Researcher: The target is a glutaredoxin domain-containing protein from a Vulcanimicrobiota bacterium: MEETTIYTKPGCPYCAAAMDDFRTRKVAFRQVDVQHDLTAREEMRRLSGGLRVPTIVHPDGKVDVGFDGF

The starting binder is this nanobody: EVQLVESGGGLVQPGGSLRLSCVGSGRTLSDMLMGWYRQAPGQEPEFLARISIRGRTNYADSVKGRFTISRDLAKSTVYLQMDYLKPEDTAVYYCNAYARGFGAPAWGQGTQVTVSS

The two are predicted to dock like this:
């Protein structure tokens, strides 16, 4: 991927916090709603091993599952 | 809606300690992701600490080992214990909360912390 991708669901407080953190640090990202895009949901499951949001995929291919919950 | 009010700021000597409080009203804090941030004049806002809905904590490297976030859900309060304070910790400190179903966090008005020799 050429930029950070954050897989999210509507109403998820951890997802909102993660996106606000990236905005504050001026890190470009695209948001992908896995509630309404089933292809993206399956892609997230393949990349992260589950359906947990947020899932953050970095340009170097690193995958972080969750935000502040670690 | 939740309203947040910070308190506990003040003037302290280097090496001193302060405990900040963030009191919430309007909603229970038990289902909120709560955090502390600071901003000095002319600086970008800085994340300090966060406590998850399940009680897990996370800290910025700049304050790890000196600051401790905690909460008392019965008192609707989130705390930031700050130890070994340095002049560079001088800033306005804010708490915030992210709630399920809302797109934007709630913020307090801030409390001034000044560390001066």
């Amino acid at each position: 991927m050429e930029e950070t991708t954050i897989y999210t669901k509507p109403g998820c407080p951890y997802c909102a916090a993660a996106m606000d953190d990236f905005r504050t640090r001026k890190v470009a990202f695209r948001q992908v709603d896995v509630q309404h895009d089933l292809t993206a949901r399956e892609e997230m499951r393949r990349l992260s091993g589950g359906l947990r949001v947020p899932t953050i995929v970095h340009p170097d291919g690193k995958v972080d599952v969750g935000f502040d919950g670690f | 809606e939740v309203q947040l009010v910070e308190s506990g700021g003040g003037l302290v000597q280097p090496g001193g300690s302060l405990r900040l409080s963030c009191v919430g009203s309007g909603r229970t804090l038990s289902d909120m992701l709560m955090g502390w941030y600071r901003q000095a004049p002319g600086q970008e806002p800085e994340f300090l600490a966060r406590i998850s809905i399940r009680g897990r904590t996370n800290y910025a490297d700049s304050v790890k080992g000196r600051f401790t976030i905690s909460r008392d859900l019965a008192k609707s309060t989130v705390y930031l214990q700050m130890d070994y304070l340095k002049p560079e910790d001088t800033a306005v400190y804010y708490c915030n909360a992210y709630a399920r179903g809302f797109g934007a966090p709630a913020w307090g008005q801030g409390t001034q912390v000044t560390v001066s020799s």

Which part of the target are we discussing?

Modeller: The site comprises target P13, Y14, A16, A17, D20 and T24 in helices, and P10, G11, K26, F67, D68, G69 and F70 in loops. Numbering runs sequentially along each chain, without an antibody scheme. Changes are always in the binder, and the residues they contact are always the target's. All structures and binding effects here are computed, not measured.

Researcher: What does R50M/N58R/Y98W/R100I do, with two changes in CDR2 and two in CDR3?

Modeller: The starting nanobody has no reliable placement on the target, so its contacts are unknown. This variant ranks worse. It cannot be placed reliably either, which leaves the loss unexplained. The start remains the parent sequence, meaning the best design so far, on which each variant is built.

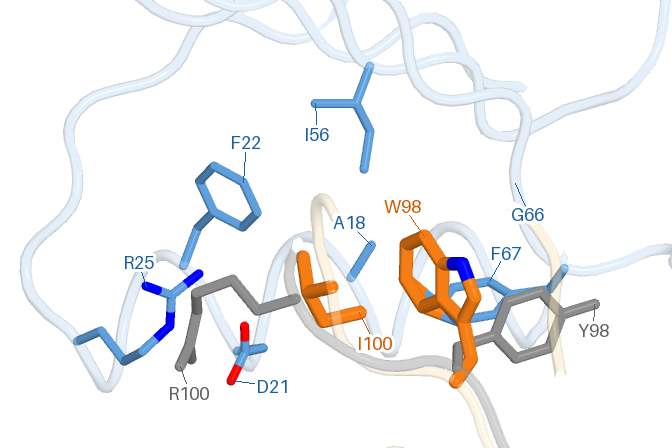
Y98W and R100I near target F22, R25 and F67, with the old binder laid onto the new pose; old side chains are gray, new ones orange and target residues blue. Dashes in these pictures mark polar contacts in a single prediction; a bond that most other predictions lack is treated as absent in the text.

Researcher: What about L33I/A99S, in CDR1 and CDR3?

Modeller: It is inferior by the score. Isoleucine moves a branch closer to the backbone and serine adds a hydroxyl, but the pose is too uncertain to tie either to a contact.

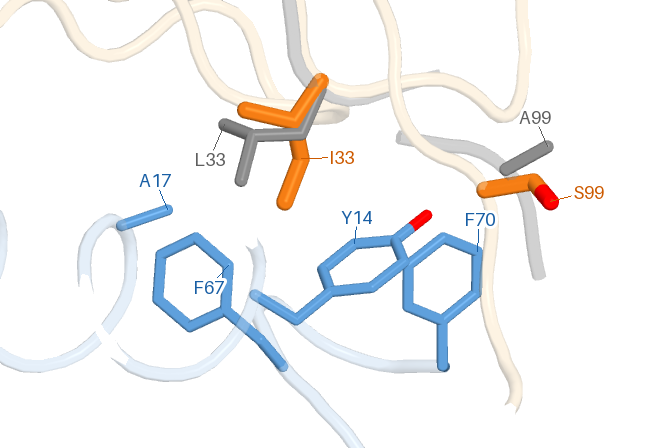
L33I and A99S near target Y14, A17, F67 and F70, with the old binder laid onto the new pose.

Researcher: And L33I/R56P, pairing that isoleucine with a proline in CDR2?

Modeller: This also ranks worse, again without a dependable pose. L33I is common to both losses, though its partners could be responsible.

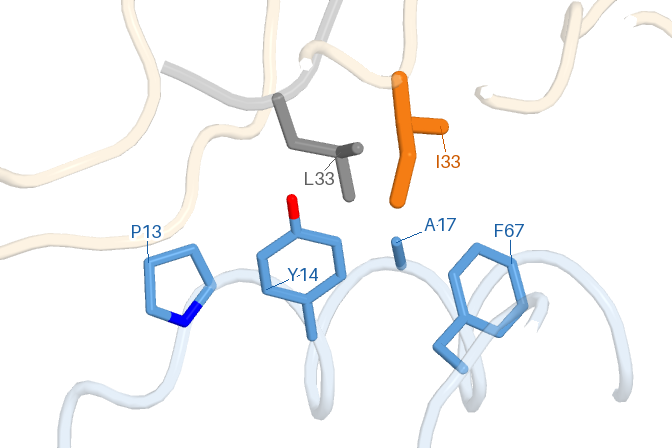
L33I beside target P13, Y14, A17 and F67.

Researcher: Y98F/R100D removes a hydroxyl and reverses a charge in CDR3. How does it fare?

Modeller: The pair is predicted to destabilize the complex. The binding mode stays unresolved, so contacts offer no reason.

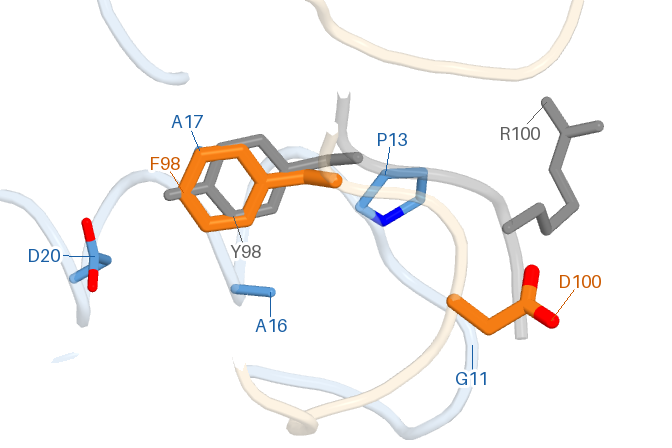
Y98F and R100D with target G11, P13, A16, A17 and D20.

Researcher: R56E/Y98H reverses a charge in CDR2 and puts a smaller ring in CDR3. What happens?

Modeller: By the score it is inferior to the start, which is still the parent sequence. There is no trustworthy placement to interpret.

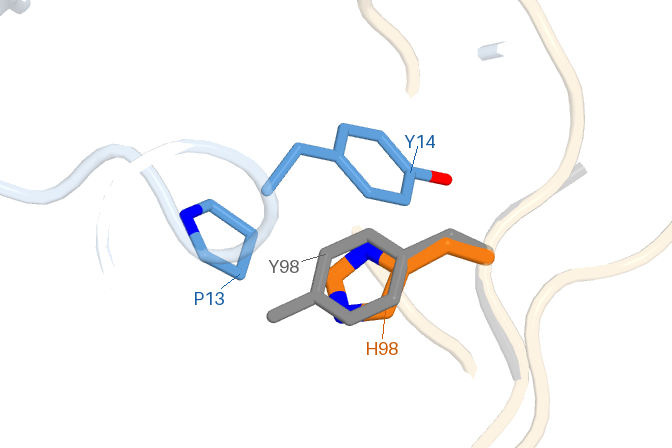
Y98H near target P13 and Y14, with the old binder laid onto the new pose.

Researcher: What comes of I53L/G103D, swapping isomers in CDR2 and adding an acid to CDR3?

Modeller: It ranks far better and becomes the parent sequence. A credible pose appears: binder L53 rests against target P13 and Y14, with a backbone hydrogen bond to Y14, while binder D103 hydrogen-bonds to the backbone of G11. Leucine may fit those rings better than isoleucine, and aspartate offers a side-chain acceptor that glycine lacks. Together they plausibly anchor two loops, but their contributions cannot be separated.

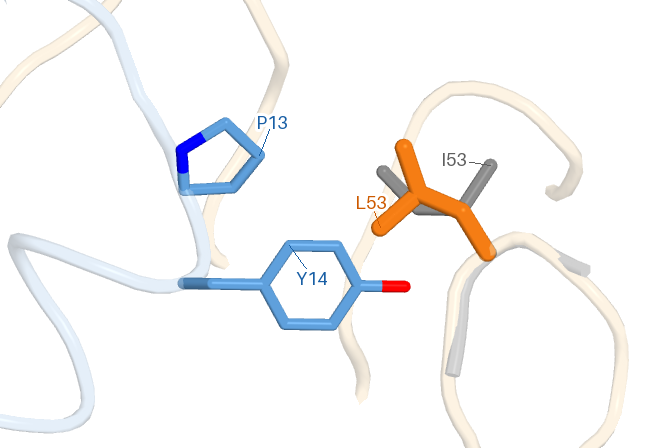
I53L beside target P13 and Y14.

Researcher: What does R56Y/R100Q/D103A/P105F replace, and with what result?

Modeller: In CDR2, R56 has no consistent partner. In CDR3, R100 grazes G11 and P13, D103 bonds to the G11 backbone, and P105 brushes D20. The variant is predicted to destabilize the complex greatly, and the pose becomes uncertain again. Alanine cannot make the aspartate's hydrogen bond, which is one possible cause among four changes.

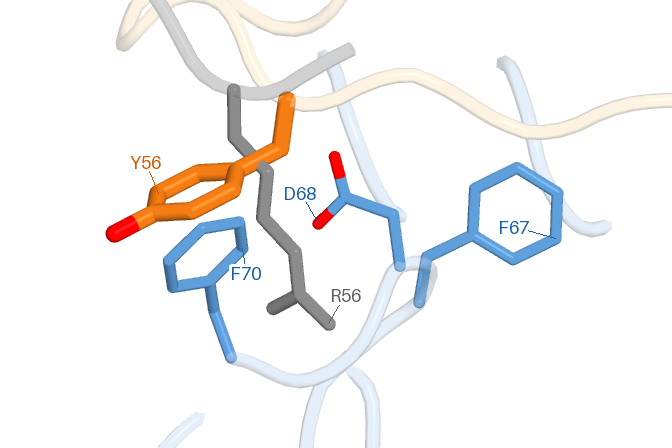
R56Y with target F67, D68 and F70.

Researcher: How about R54P/N58R, both in CDR2?

Modeller: Binder R54 only skims Y14, and N58 lies against F70. The variant is superior by the score, so both changes carry forward. P54 still skims Y14, whereas R58 lies along D68 and F70 and hydrogen-bonds to the backbone of D68 and G69. Binder L33 also gains contact with F70. Arginine's length and hydrogen-bond donors probably suit this loop's carbonyls, although proline may help by stiffening CDR2.

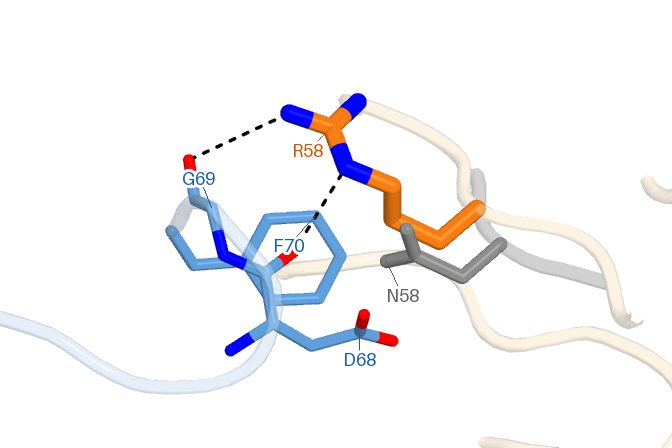
N58R with target D68, G69 and F70.

Researcher: What is the effect of S52V/P105A?

Modeller: S52 in CDR2 sits against Y14 and F70, while P105 has only its light contact with D20. The result ranks far worse. V52 keeps Y14 but loses F70, and binder L33 loses P13, F67 and F70. A new salt bridge from binder E44 to target K26 does not compensate. The branched valine may be too bulky here, shifting the binder off the aromatic patch.

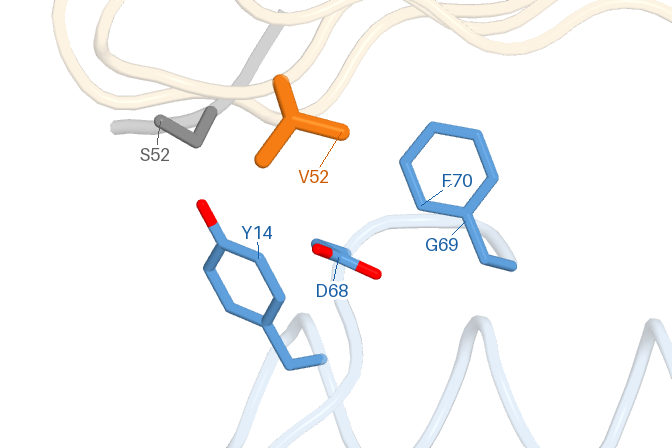
S52V with target Y14, D68, G69 and F70.

Researcher: And L33Y/S52N?

Modeller: L33 in CDR1 nestles among P13, Y14, F67 and F70, and S52 shares Y14 and F70 with it. This pair is far inferior by the score, with no reliable pose. Both replacements are larger and could crowd the same target rings.

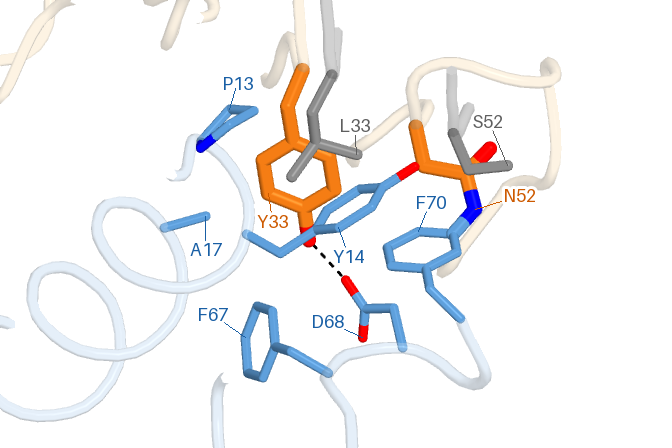
L33Y and S52N with target P13, Y14, F67 and F70.

Researcher: Where does R58Y/G101V lead?

Modeller: Binder R58 bonds to the backbone of D68 and G69 and leans on D68 and F70. G101 in CDR3 makes a backbone-to-backbone hydrogen bond with G11. The prediction is a strongly destabilized complex. Y58 retains only F70. V101 bonds to the backbone of P10 instead and contacts P10, C15 and M19, while binder F102 also meets P10 and D103 loses its bond to G11. The added hydrophobic contact apparently cannot repay the hydrogen bonds lost in both loops.

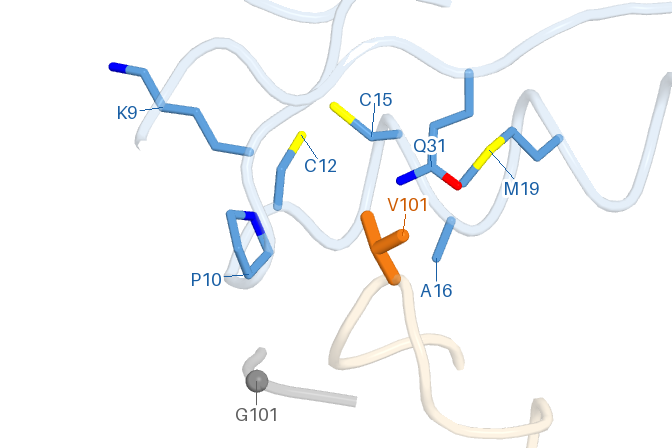
G101V near target P10, C15 and M19, with the old binder laid onto the new pose.

Researcher: What about L33Y/Y98G/R100W/D103E?

Modeller: L33 occupies the aromatic patch, R100 grazes G11 and P13, and D103 bonds to G11. Y98 lies across P13, A16, A17 and D20, hydrogen-bonding to D20. This variant ranks far worse and cannot be placed with confidence. Removing the Y98 ring probably gives up the contact along that helix, though any of the other changes could contribute.

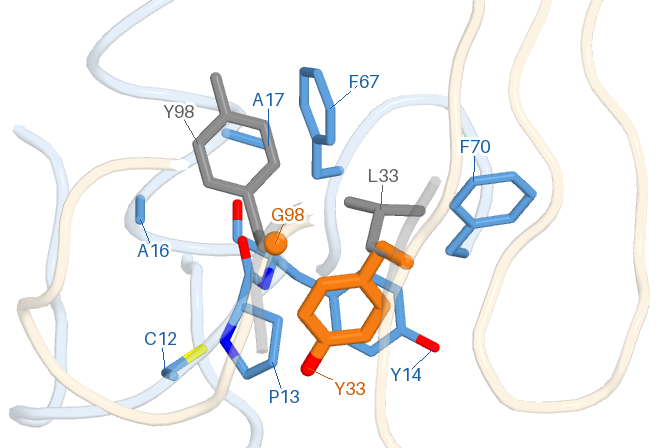
L33Y and Y98G near target P13, Y14, A17 and F67, with the variant laid onto the earlier design's pose.

Researcher: How does L33F/R58L compare with the parent sequence?

Modeller: It replaces the leucine on the aromatic patch and the arginine bonded to the D68 and G69 backbone. By the score it is far inferior, and its pose is unresolved. Leucine's side chain, unlike arginine's, donates no hydrogen bonds, and phenylalanine may share tyrosine's problem of size at binder position 33.

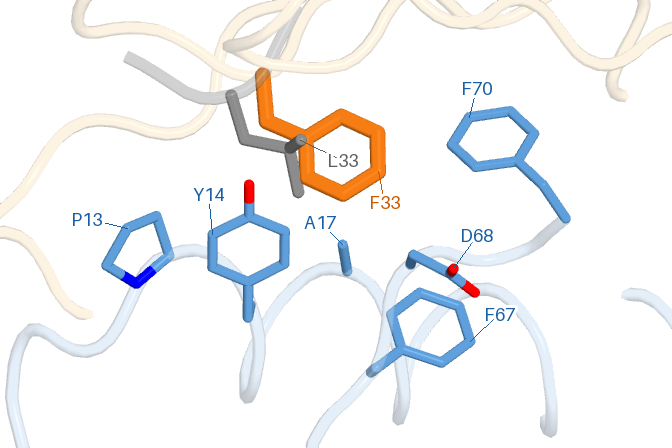
L33F with target P13, Y14, F67 and F70.

Researcher: L29I/M32S/T57Q/A99K spans all three CDRs. What does it do?

Modeller: L29 and M32 in CDR1 make no persistent target contact, T57 in CDR2 brushes F70, and A99 in CDR3 just reaches G11 and P13. The set is predicted to stabilize the complex, and all four changes enter the parent sequence. I29, S32 and Q57 have no regular partners, K99 keeps the same faint contacts, and binder L33 loses P13. These contacts do not explain the gain; an effect on loop shape is only a possibility.

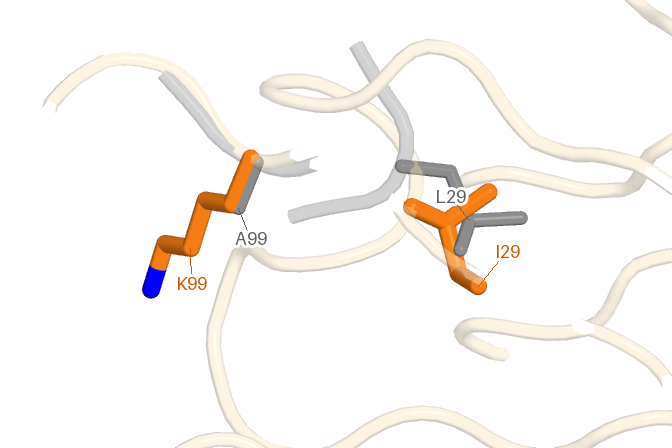
A99K and L29I, with no target residue close enough to be drawn.

Researcher: What follows from Y98N/G101D in CDR3?

Modeller: Y98 covers the helix from P13 to D20 and bonds to D20, while G101 pairs with the G11 backbone. The variant ranks far worse, with no dependable placement. Asparagine cannot cover the surface that a ring does, and aspartate may disfavor a backbone shape that glycine allows.

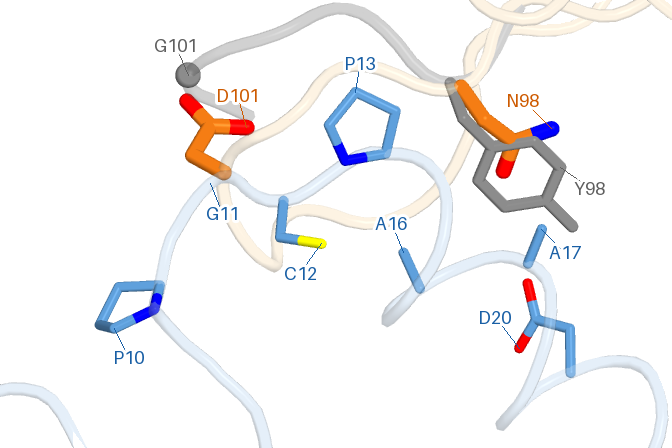
Y98N and G101D near target G11, P13, A17 and D20, with the variant laid onto the earlier design's pose.

Researcher: And L53F/P54F/Y98I/R100K?

Modeller: L53 rests on P13 and Y14 with its backbone bond to Y14, and Y98 holds the helix and D20. P54 only skims Y14, as R100 does G11 and P13. These changes are predicted to destabilize the complex severely, and no clear pose remains. Isoleucine lacks tyrosine's ring and hydroxyl, and two phenylalanines may overcrowd CDR2.

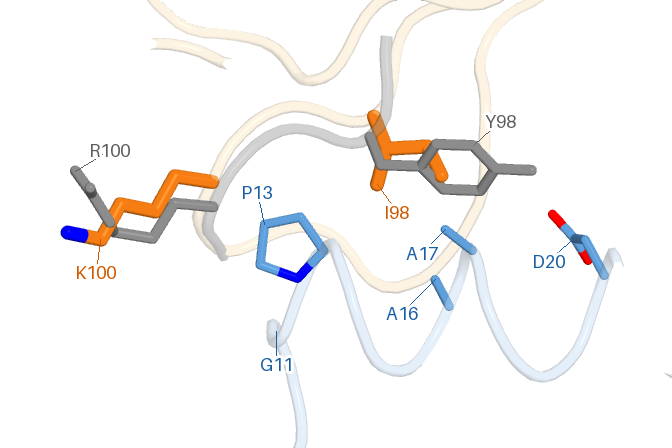
Y98I and R100K with target G11, P13, A16, A17 and D20.

Researcher: How does L53H/R56G/R58Q/G101S fare?

Modeller: In the parent sequence, L53 contacts P13 and Y14, R56 now leans on F70, R58 meets F70 and bonds to the D68 backbone, and G101 pairs with G11. The variant is far inferior by the score. It adopts a different pose: H53 grazes D68, G56 grazes F70, Q58 contacts A17 and F70 and bonds to the A17 backbone, and S101 has no stable partner. Replacing several anchors at once probably removes what favored the earlier orientation.

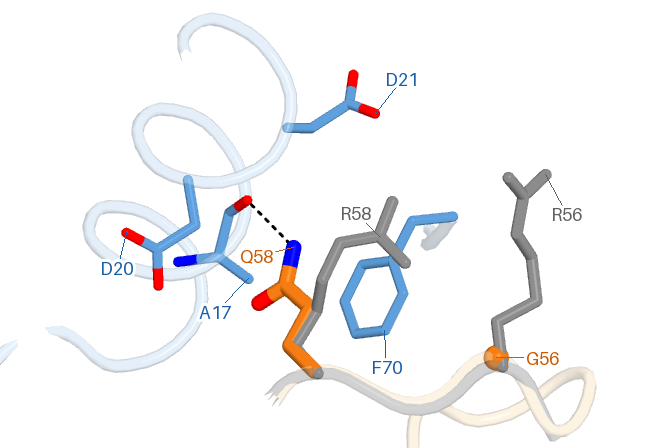
R58Q and R56G near target A17, D20, D21 and F70, with the old binder laid onto the new pose.

Researcher: Which design is best overall?

Modeller: The one carrying L29I/M32S/I53L/R54P/T57Q/N58R/A99K/G103D. It ranks far better than the start, although its predicted interface is only moderately confident. Its sequence is: EVQLVESGGGLVQPGGSLRLSCVGSGRTISDSLMGWYRQAPGQEPEFLARISLPGRQRYADSVKGRFTISRDLAKSTVYLQMDYLKPEDTAVYYCNAYKRGFDAPAWGQGTQVTVSS

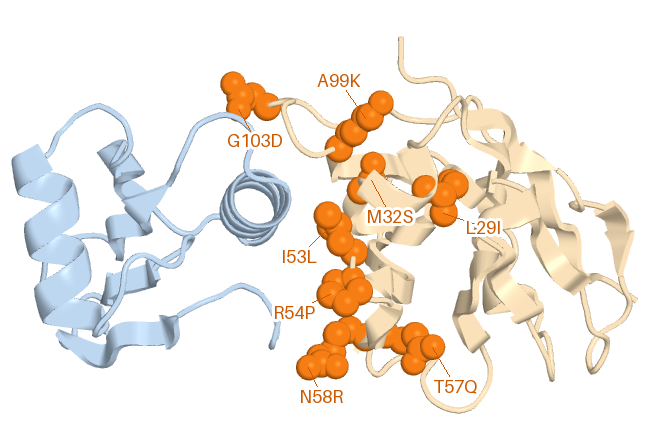
The whole final complex, with the target pale blue, the binder pale orange and side chains that differ from the start as orange spheres.

Researcher: What does this target want from a binder?

Modeller: Every variant combines changes, so preferences at single positions are inferences. The predictions favor modest side chains against the target's Y14, F67 and F70 rings: binder L33 meets all three, and a small S52 fits against Y14 and F70. Next to it, an aliphatic L53 covers target P13 and Y14.

At the target loop from F67 to F70, they favor long, positively charged side chains. Binder R50 forms a salt bridge with D68 and lies against F67 and F70, R56 leans on F70, and R58 bonds to the D68 backbone. In CDR3, they favor Y98, whose ring covers the helix while it hydrogen-bonds to target D20, along with a flexible G101 and a short, acidic D103 to hold the backbone of target G11.

The predictions argue against aromatic residues at binder position 33, larger residues at 52 or 101, and replacing R58, Y98 or D103. They also suggest that extra hydrophobic contact is a poor trade here when it costs hydrogen bonds to the target's backbone.